Fitting a nanobody to a Spiroplasma HMA domain

A protein surface that mixes positive charges with nonpolar side chains poses a chemical problem: a binder must pair with the charges and cover the greasy patches without stranding its own polar groups away from water. This site, on an HMA domain-containing protein from an unclassified Spiroplasma, set helical lysines and an arginine beside loops bearing proline and leucine. All structures and binding effects were predicted from computer-built complexes, and none was measured.

Target sequence: MTLVKIHVPELICSSCSMAIEKRLKKIPNIEFQIGIVTRTVKITYDETLVTKEVIFQQIKKAGYDFDEIATEQL

Starting nanobody: QVQLVETGGGLVQPGGSLRLSCTASGFIDDIDIMTWYRQAPGKQRELVAVILAEDDTTNYTDSVRGRFTISRDNTKNMVYLQMNSLKPEDTAVYYCNVDGDESWGQGTQVTVSS

Modelled complex:
């Protein structure tokens, strides 16, 4: 399992977080936490099944730019 | 709600092959990610294979890599699992899923025994 943290500057409302959540829910074996106050998304995924690029594509498809803060194997 | 129907299961000898099919119908949003899962008796459902609709990128759990191939038909909302070199350990009910939807089909039984 791998944890990736991203900063999403435009994550300013609940409808923004719902759009991101809808996209992330498509990914198998995923867990995530969306922090609107901090404008961050913490994503735990199985790196043997999906890549970090797959996760990032879903965020981009939700319509948001983002910056990677950290990636760590758990 | 999406409706999923899995077909193509059966009884085969070790080393044999089967091709599973999954048809998705009903209310279907933009499908991005399609998967096969399996569940053996007394075990949790486990991911087997994933395919991305955008570019047909595939990935597999280690136990099936090199033996199973996931594919799709862009025009028919169909997903396939070609299973080669089958082993008794592959015995399970196989399920497909689209976009992490909470709806599951009845699955298709695959039994590999001598």
């Amino acid at each position: 399992m791998t944890l990736v943290k991203i900063h999403v500057p435009e994550l300013i409302c609940s409808s923004c977080s719902m759009a991101i959540e809808k996209r992330l829910k498509k990914i198998p074996n995923i867990e995530f936490q969306i922090g609107i106050v901090t404008r961050t998304v913490k994503i735990t995924y199985d790196e043997t099944l999906v890549t970090k690029e797959v996760i990032f594509q879903q965020i981009k498809k939700a319509g948001y730019d983002f910056d990677e803060i950290a990636t760590e194997q758990l | 709600q999406v409706q999923l129907v899995e077909t193509g299961g059966g009884l085969v000898q070790p080393g044999g092959s089967l091709r599973l099919s999954c048809t998705a119908s009903g209310f279907i949003d933009d499908i991005d990610i399609m998967t096969w899962y399996r569940q053996a008796p007394g075990k949790q459902r486990e991911l087997v294979a994933v395919i991305l609709a955008e570019d047909d990128t595939t990935n597999y759990t280690d136990s099936v890599r090199g033996r199973f191939t996931i594919s799709r038909d862009n025009t028919k909302n169909m997903v396939y699992l070609q299973m080669n070199s089958l082993k008794p350990e592959d015995t399970a009910v196989y399920y497909c899923n689209v976009d992490g939807d909470e709806s599951w089909g009845q699955g298709t039984q695959v039994t590999v025994s001598s």

Numbering ran sequentially along each chain, without an antibody scheme. Each round was compared with the template, the best design so far.

Round 1 made Leu52→Thr in the nanobody's CDR2, and predicted binding was essentially unchanged. Both side chains rested against target Val54, suggesting that threonine's methyl group could stand in for the larger leucine. The template stayed.

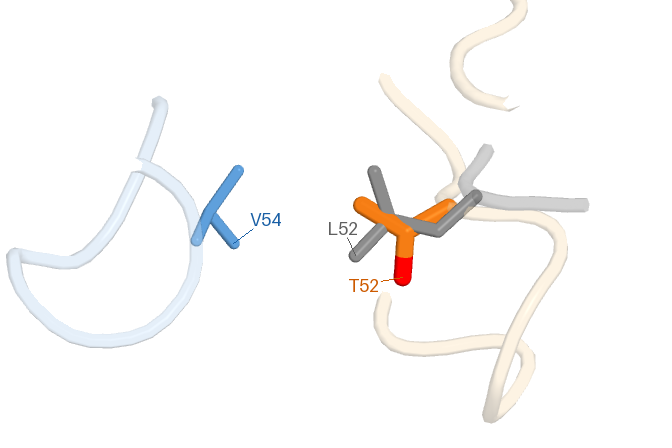
Leu52→Thr beside target Val54, with the old side chain gray, the new one orange and target residues blue. In every panel, a dashed line is a polar contact in that particular model; the text follows the consensus of the predictions, so the two can differ.

Round 2 combined Asp29→Trp and Thr35→Val in CDR1, and the variant plausibly bound about the same in the model. Asp29 had only grazed target Lys22, and tryptophan found no steady partner. Valine, shaped like threonine, still lay against target Pro28. Elsewhere, binder Asp32 and Glu54 gave up contacts with target lysines and gained hydrogen bonds to glutamines. Neither mutation was kept.

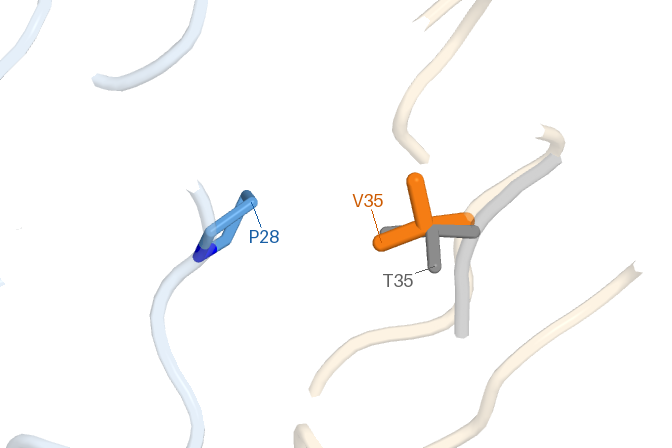
Thr35→Val beside target Pro28.

In round 3, Leu52→Asn and Ala53→Val in CDR2 made a better predicted binder. Asparagine retained the contact with target Val54, and its amide added a hydrogen bond to target Gln57. Position 53 had no steady contact before or after. Binder Val50 also settled against target Pro28, while binder Asn59 lost a hydrogen bond to the target backbone. The pair, whose effects could not be separated, entered the template.

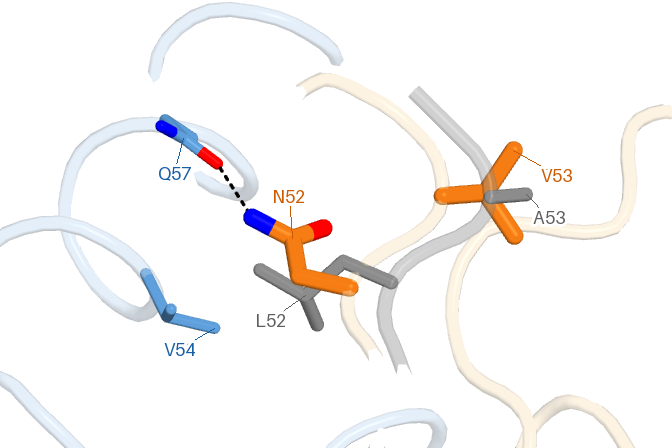
Leu52→Asn and Ala53→Val with target Val54 and Gln57.

Round 4 introduced Thr35→Leu in CDR1 with Val50→Ala, Glu54→Met and Asp55→Asn in CDR2, and modelled binding weakened sharply. No reliable docking emerged. In the template, Thr35 and Val50 had both met target Pro28, Glu54 had formed a salt bridge with target Lys61, and Asp55 had brushed target Gln57. Resizing the proline's neighbors or removing the acids could have been responsible. The set was dropped.

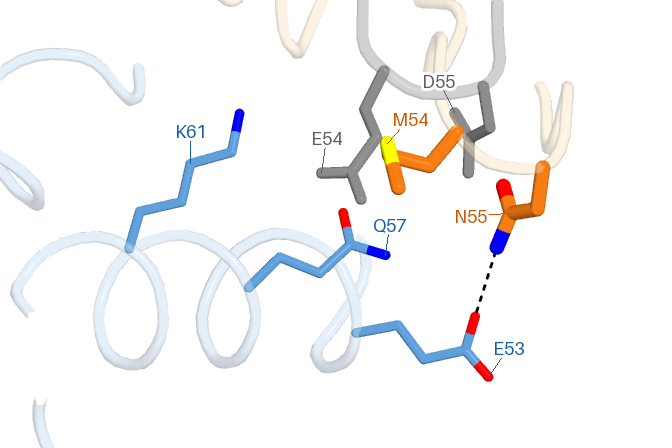
Glu54→Met and Asp55→Asn with target Glu53, Gln57 and Lys61.

For round 5, with Asp32→Glu in CDR1 and Gly100→Lys in CDR3, computed binding deteriorated greatly. The model could not place the variant with confidence. Asp32 had bridged target Arg23, Lys26 and Lys61, and Gly100 had skimmed target Lys25 and Lys26. A longer acid may have fitted poorly, or the new lysine may have been repelled by like charges. Both were discarded.

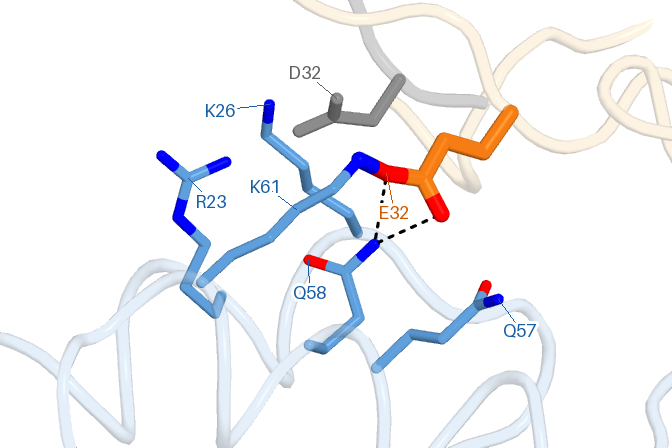
Asp32→Glu with target Arg23, Lys26, Gln57, Gln58 and Lys61.

Round 6 tested Gly100→Ala alone, which was predicted to enhance affinity. Alanine nestled against target Lys26, which glycine had hardly reached. Binder Ile33 shifted from Lys26 toward target Pro28, and binder Val50 loosened from that proline. The added methyl may have supplied nonpolar contact with lysine's hydrocarbon stem, or steadied CDR3. Ala100 joined the template.

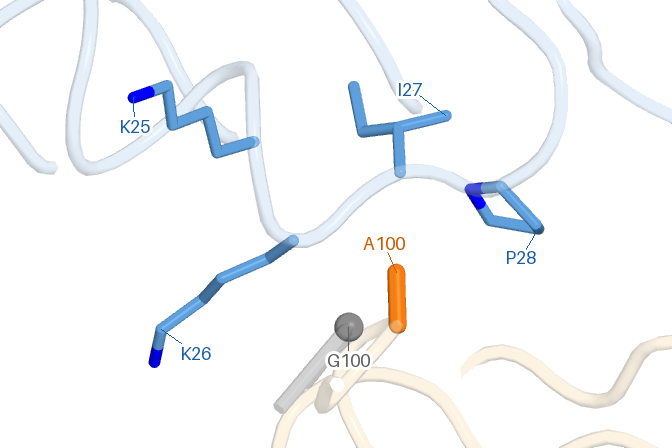
Gly100→Ala with target Lys25, Lys26, Ile27 and Pro28.

The round 7 variant, Asp32→Glu with Asn52→Ser, was heavily impaired in predicted binding. Glutamate kept the salt bridges to target Arg23 and Lys61 and reached target Gln58, but lost the bridge to Lys26. Serine held the hydrogen bond to target Gln57 but left Val54. The shorter aspartate may have sat better among the positive charges, though serine could share the blame. The template was retained.

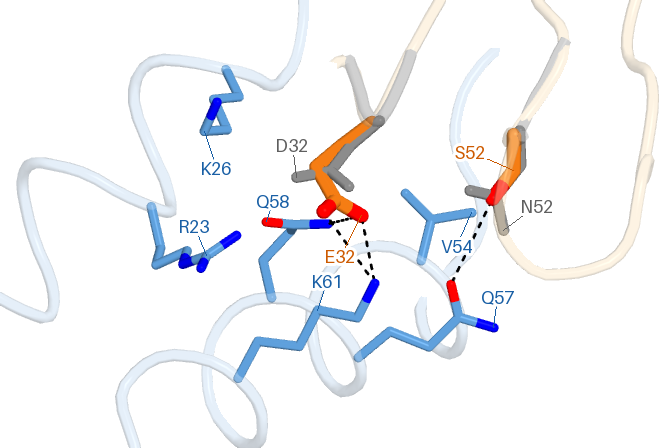
Asp32→Glu and Asn52→Ser with target Arg23, Lys26, Val54, Gln57, Gln58 and Lys61.

With Asp32→Ser, Ile33→Met, Val50→Pro and Asp99→Glu in round 8, the nanobody plausibly bound far worse in the model. No dependable complex formed. These mutations removed the charge at 32, replaced the isoleucine lying on target Ile27 and Pro28, put proline into a strand, and lengthened the CDR3 acid paired with target Lys26. Any could have mattered, and none was kept.

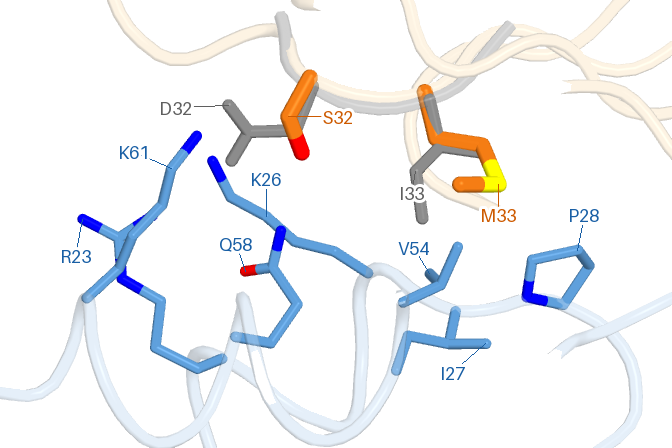
Asp32→Ser and Ile33→Met, laid onto the template's pose, with target Arg23, Lys26, Ile27, Pro28, Val54, Gln58 and Lys61.

In round 9, Asp32→Ser and Asn52→Glu made a much poorer predicted binder. Serine offered only a hydrogen bond to target Lys61 in place of aspartate's salt bridges. Glu52 still touched target Val54 but switched its hydrogen bond from Gln57 to Thr51. Binder Asp30 picked up target Arg23, while binder Thr35 left Pro28. Neighboring acids apparently could not compensate for one positioned within the basic cluster, although Glu52 may also have hurt. The pair was rejected.

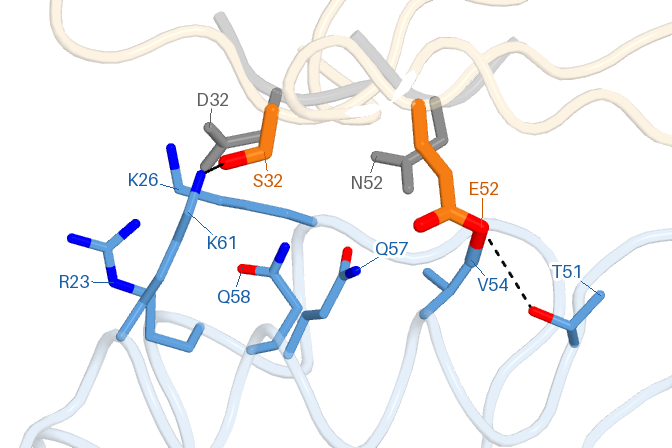
Asp32→Ser and Asn52→Glu with target Arg23, Lys26, Thr51, Val54, Gln57, Gln58 and Lys61.

With Ile33→Phe in round 10, computed binding held steady. The CDR1 ring kept isoleucine's contacts with target Ile27 and Pro28 and extended to Lys26, Val54 and Gln58. Binder Val50 regained Pro28, but binder Asn52 lost both Val54 and Gln57, perhaps cancelling the gain. The template did not change.

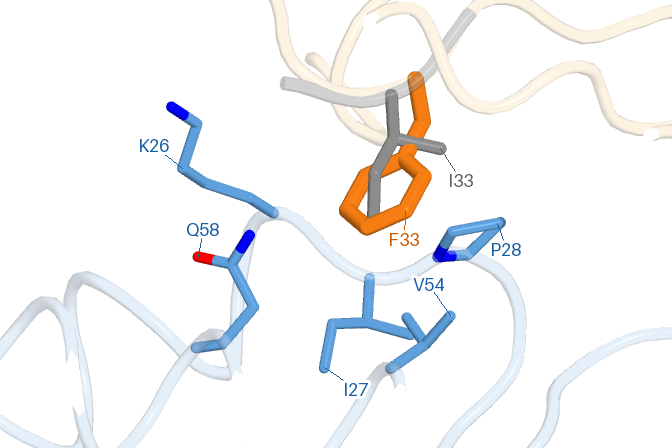
Ile33→Phe with target Lys26, Ile27, Pro28, Val54 and Gln58.

For round 11, combining Ile28→Asp, Ile33→Phe, Asn52→Thr and Glu102→Asp, modelled binding improved. Phenylalanine made the same broad contacts, binder Val50 again met Pro28, and threonine merely grazed target Val54. Binder positions 28 in CDR1 and 102 in CDR3 had no steady contacts before or after. Threonine may have accommodated the ring better, or the extra negative charge may have helped at a distance, but the contacts did not settle this. All four entered the template.

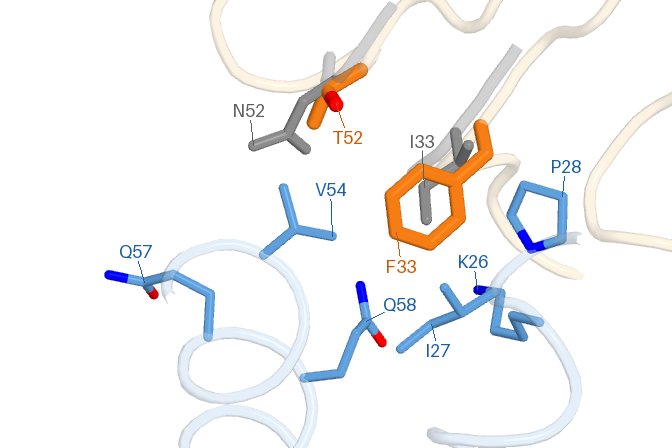
Ile33→Phe and Asn52→Thr with target Lys26, Ile27, Pro28, Val54, Gln57 and Gln58.

Round 12 paired Phe33→Leu with Asn59→Thr in CDR2, and was strongly affinity-reducing in the prediction. Leucine kept only target Lys26 from the ring's footprint, and binder Val50 slipped off Pro28. Thr59 preserved the contact with target Leu49 and added a hydrogen bond to its backbone. Lost nonpolar coverage seemed the likelier cause, though it was not isolated. Both were dropped.

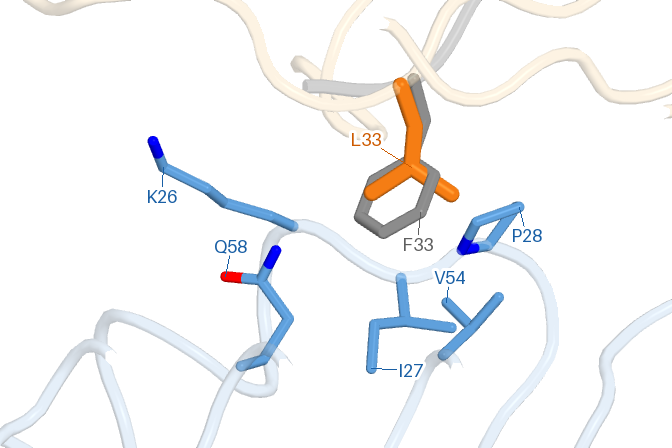
Phe33→Leu with target Lys26, Ile27, Pro28, Val54 and Gln58.

After Asp29→Asn in round 13, predicted binding was about unchanged. The faint contact with target Lys22 disappeared, suggesting that this peripheral charge contributed little. Asp29 stayed.

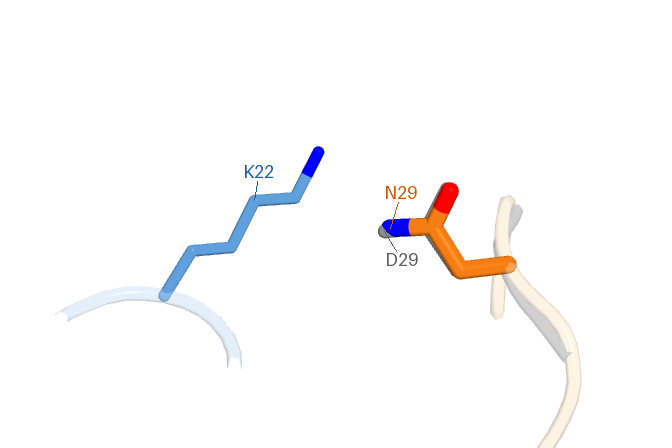
Asp29→Asn beside target Lys22.

With Thr52→Gly and Ala100→Glu in round 14, the nanobody plausibly bound worse in the model. Glycine gave up the light touch on target Val54. Alanine by then only skimmed target residues 25 to 28, whereas glutamate pressed against Lys26 and Pro28 without forming a salt bridge. An unpaired charge or a floppier CDR2 could explain the decline. Neither was adopted.

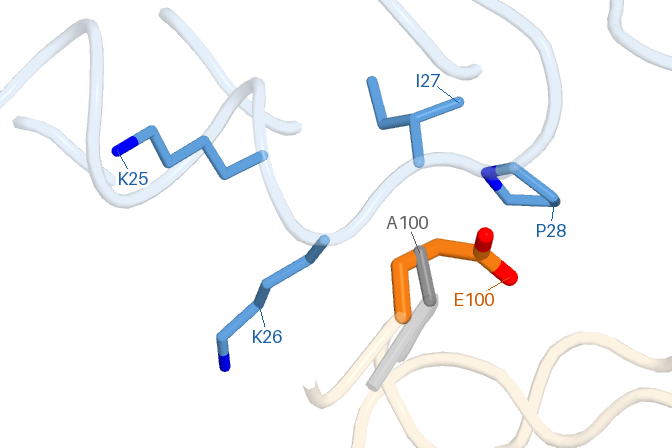
Ala100→Glu with target Lys25, Lys26, Ile27 and Pro28.

In round 15, Glu54→Asp and Ala100→Gly made a poorer predicted binder. The shorter acid still bridged target Lys61, while glycine lost alanine's slight contact with target Ile27 and Pro28. This agreed with the earlier benefit of alanine, although Asp54 may have contributed. The template stood.

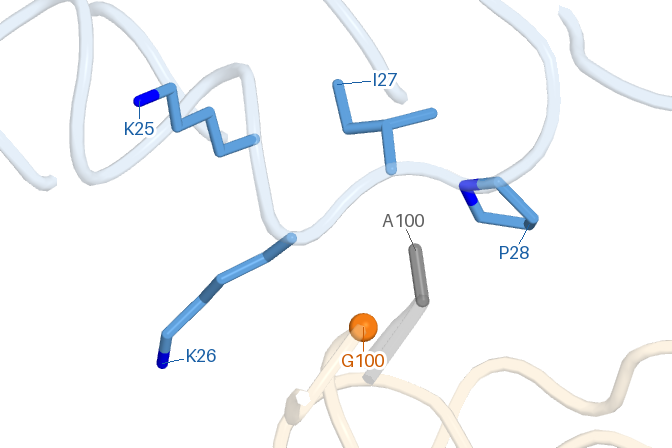
Ala100→Gly with target Lys25, Lys26, Ile27 and Pro28.

With Val50→Glu in round 16, computed binding weakened drastically. No convincing bound arrangement was found. Binder Val50 had rested on target Pro28, and a carboxylate there would probably have lost its surrounding water without finding a positive partner. The mutation was discarded.

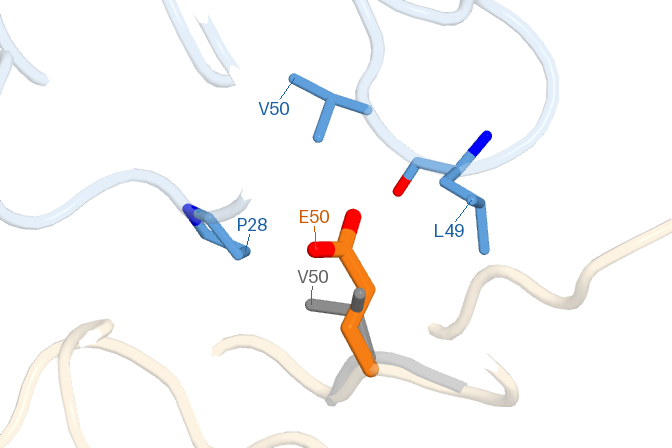
Binder Val50→Glu, laid onto the template's pose, with target Pro28, Leu49 and Val50.

The best design was the round 11 template, with a confidently modelled interface and far better predicted binding than the start. It carried Ile28→Asp, Ile33→Phe, Leu52→Thr, Ala53→Val, Gly100→Ala and Glu102→Asp.

Final nanobody: QVQLVETGGGLVQPGGSLRLSCTASGFDDDIDFMTWYRQAPGKQRELVAVITVEDDTTNYTDSVRGRFTISRDNTKNMVYLQMNSLKPEDTAVYYCNVDADDSWGQGTQVTVSS

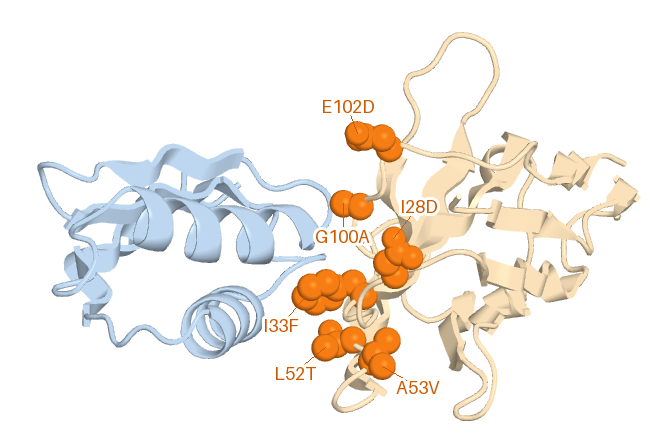
The final complex, with the target pale blue, the binder pale orange and side chains that differ from the start as orange spheres.

For this target, the predictions favored acids placed directly against the basic residues: binder Asp32 among Arg23, Lys26 and Lys61, Glu54 at Lys61, and Asp99 at Lys26. Every variant that replaced Asp32 fared far worse, though always alongside other mutations. They also favored close, uncharged packing around target Pro28 from binder Phe33, Thr35, Leu47 and Val50, with Leu47 and Asn59 covering target Leu49. The ring at 33 came out ahead only in combination, whereas alanine at 100 helped by itself. Binder position 29 was tolerant, and 52 accepted leucine, asparagine or threonine. The choices to avoid were an acid at 50 and, less certainly, a longer or neutral residue at 32, leucine at 33, and glycine or a long charged side chain at 100.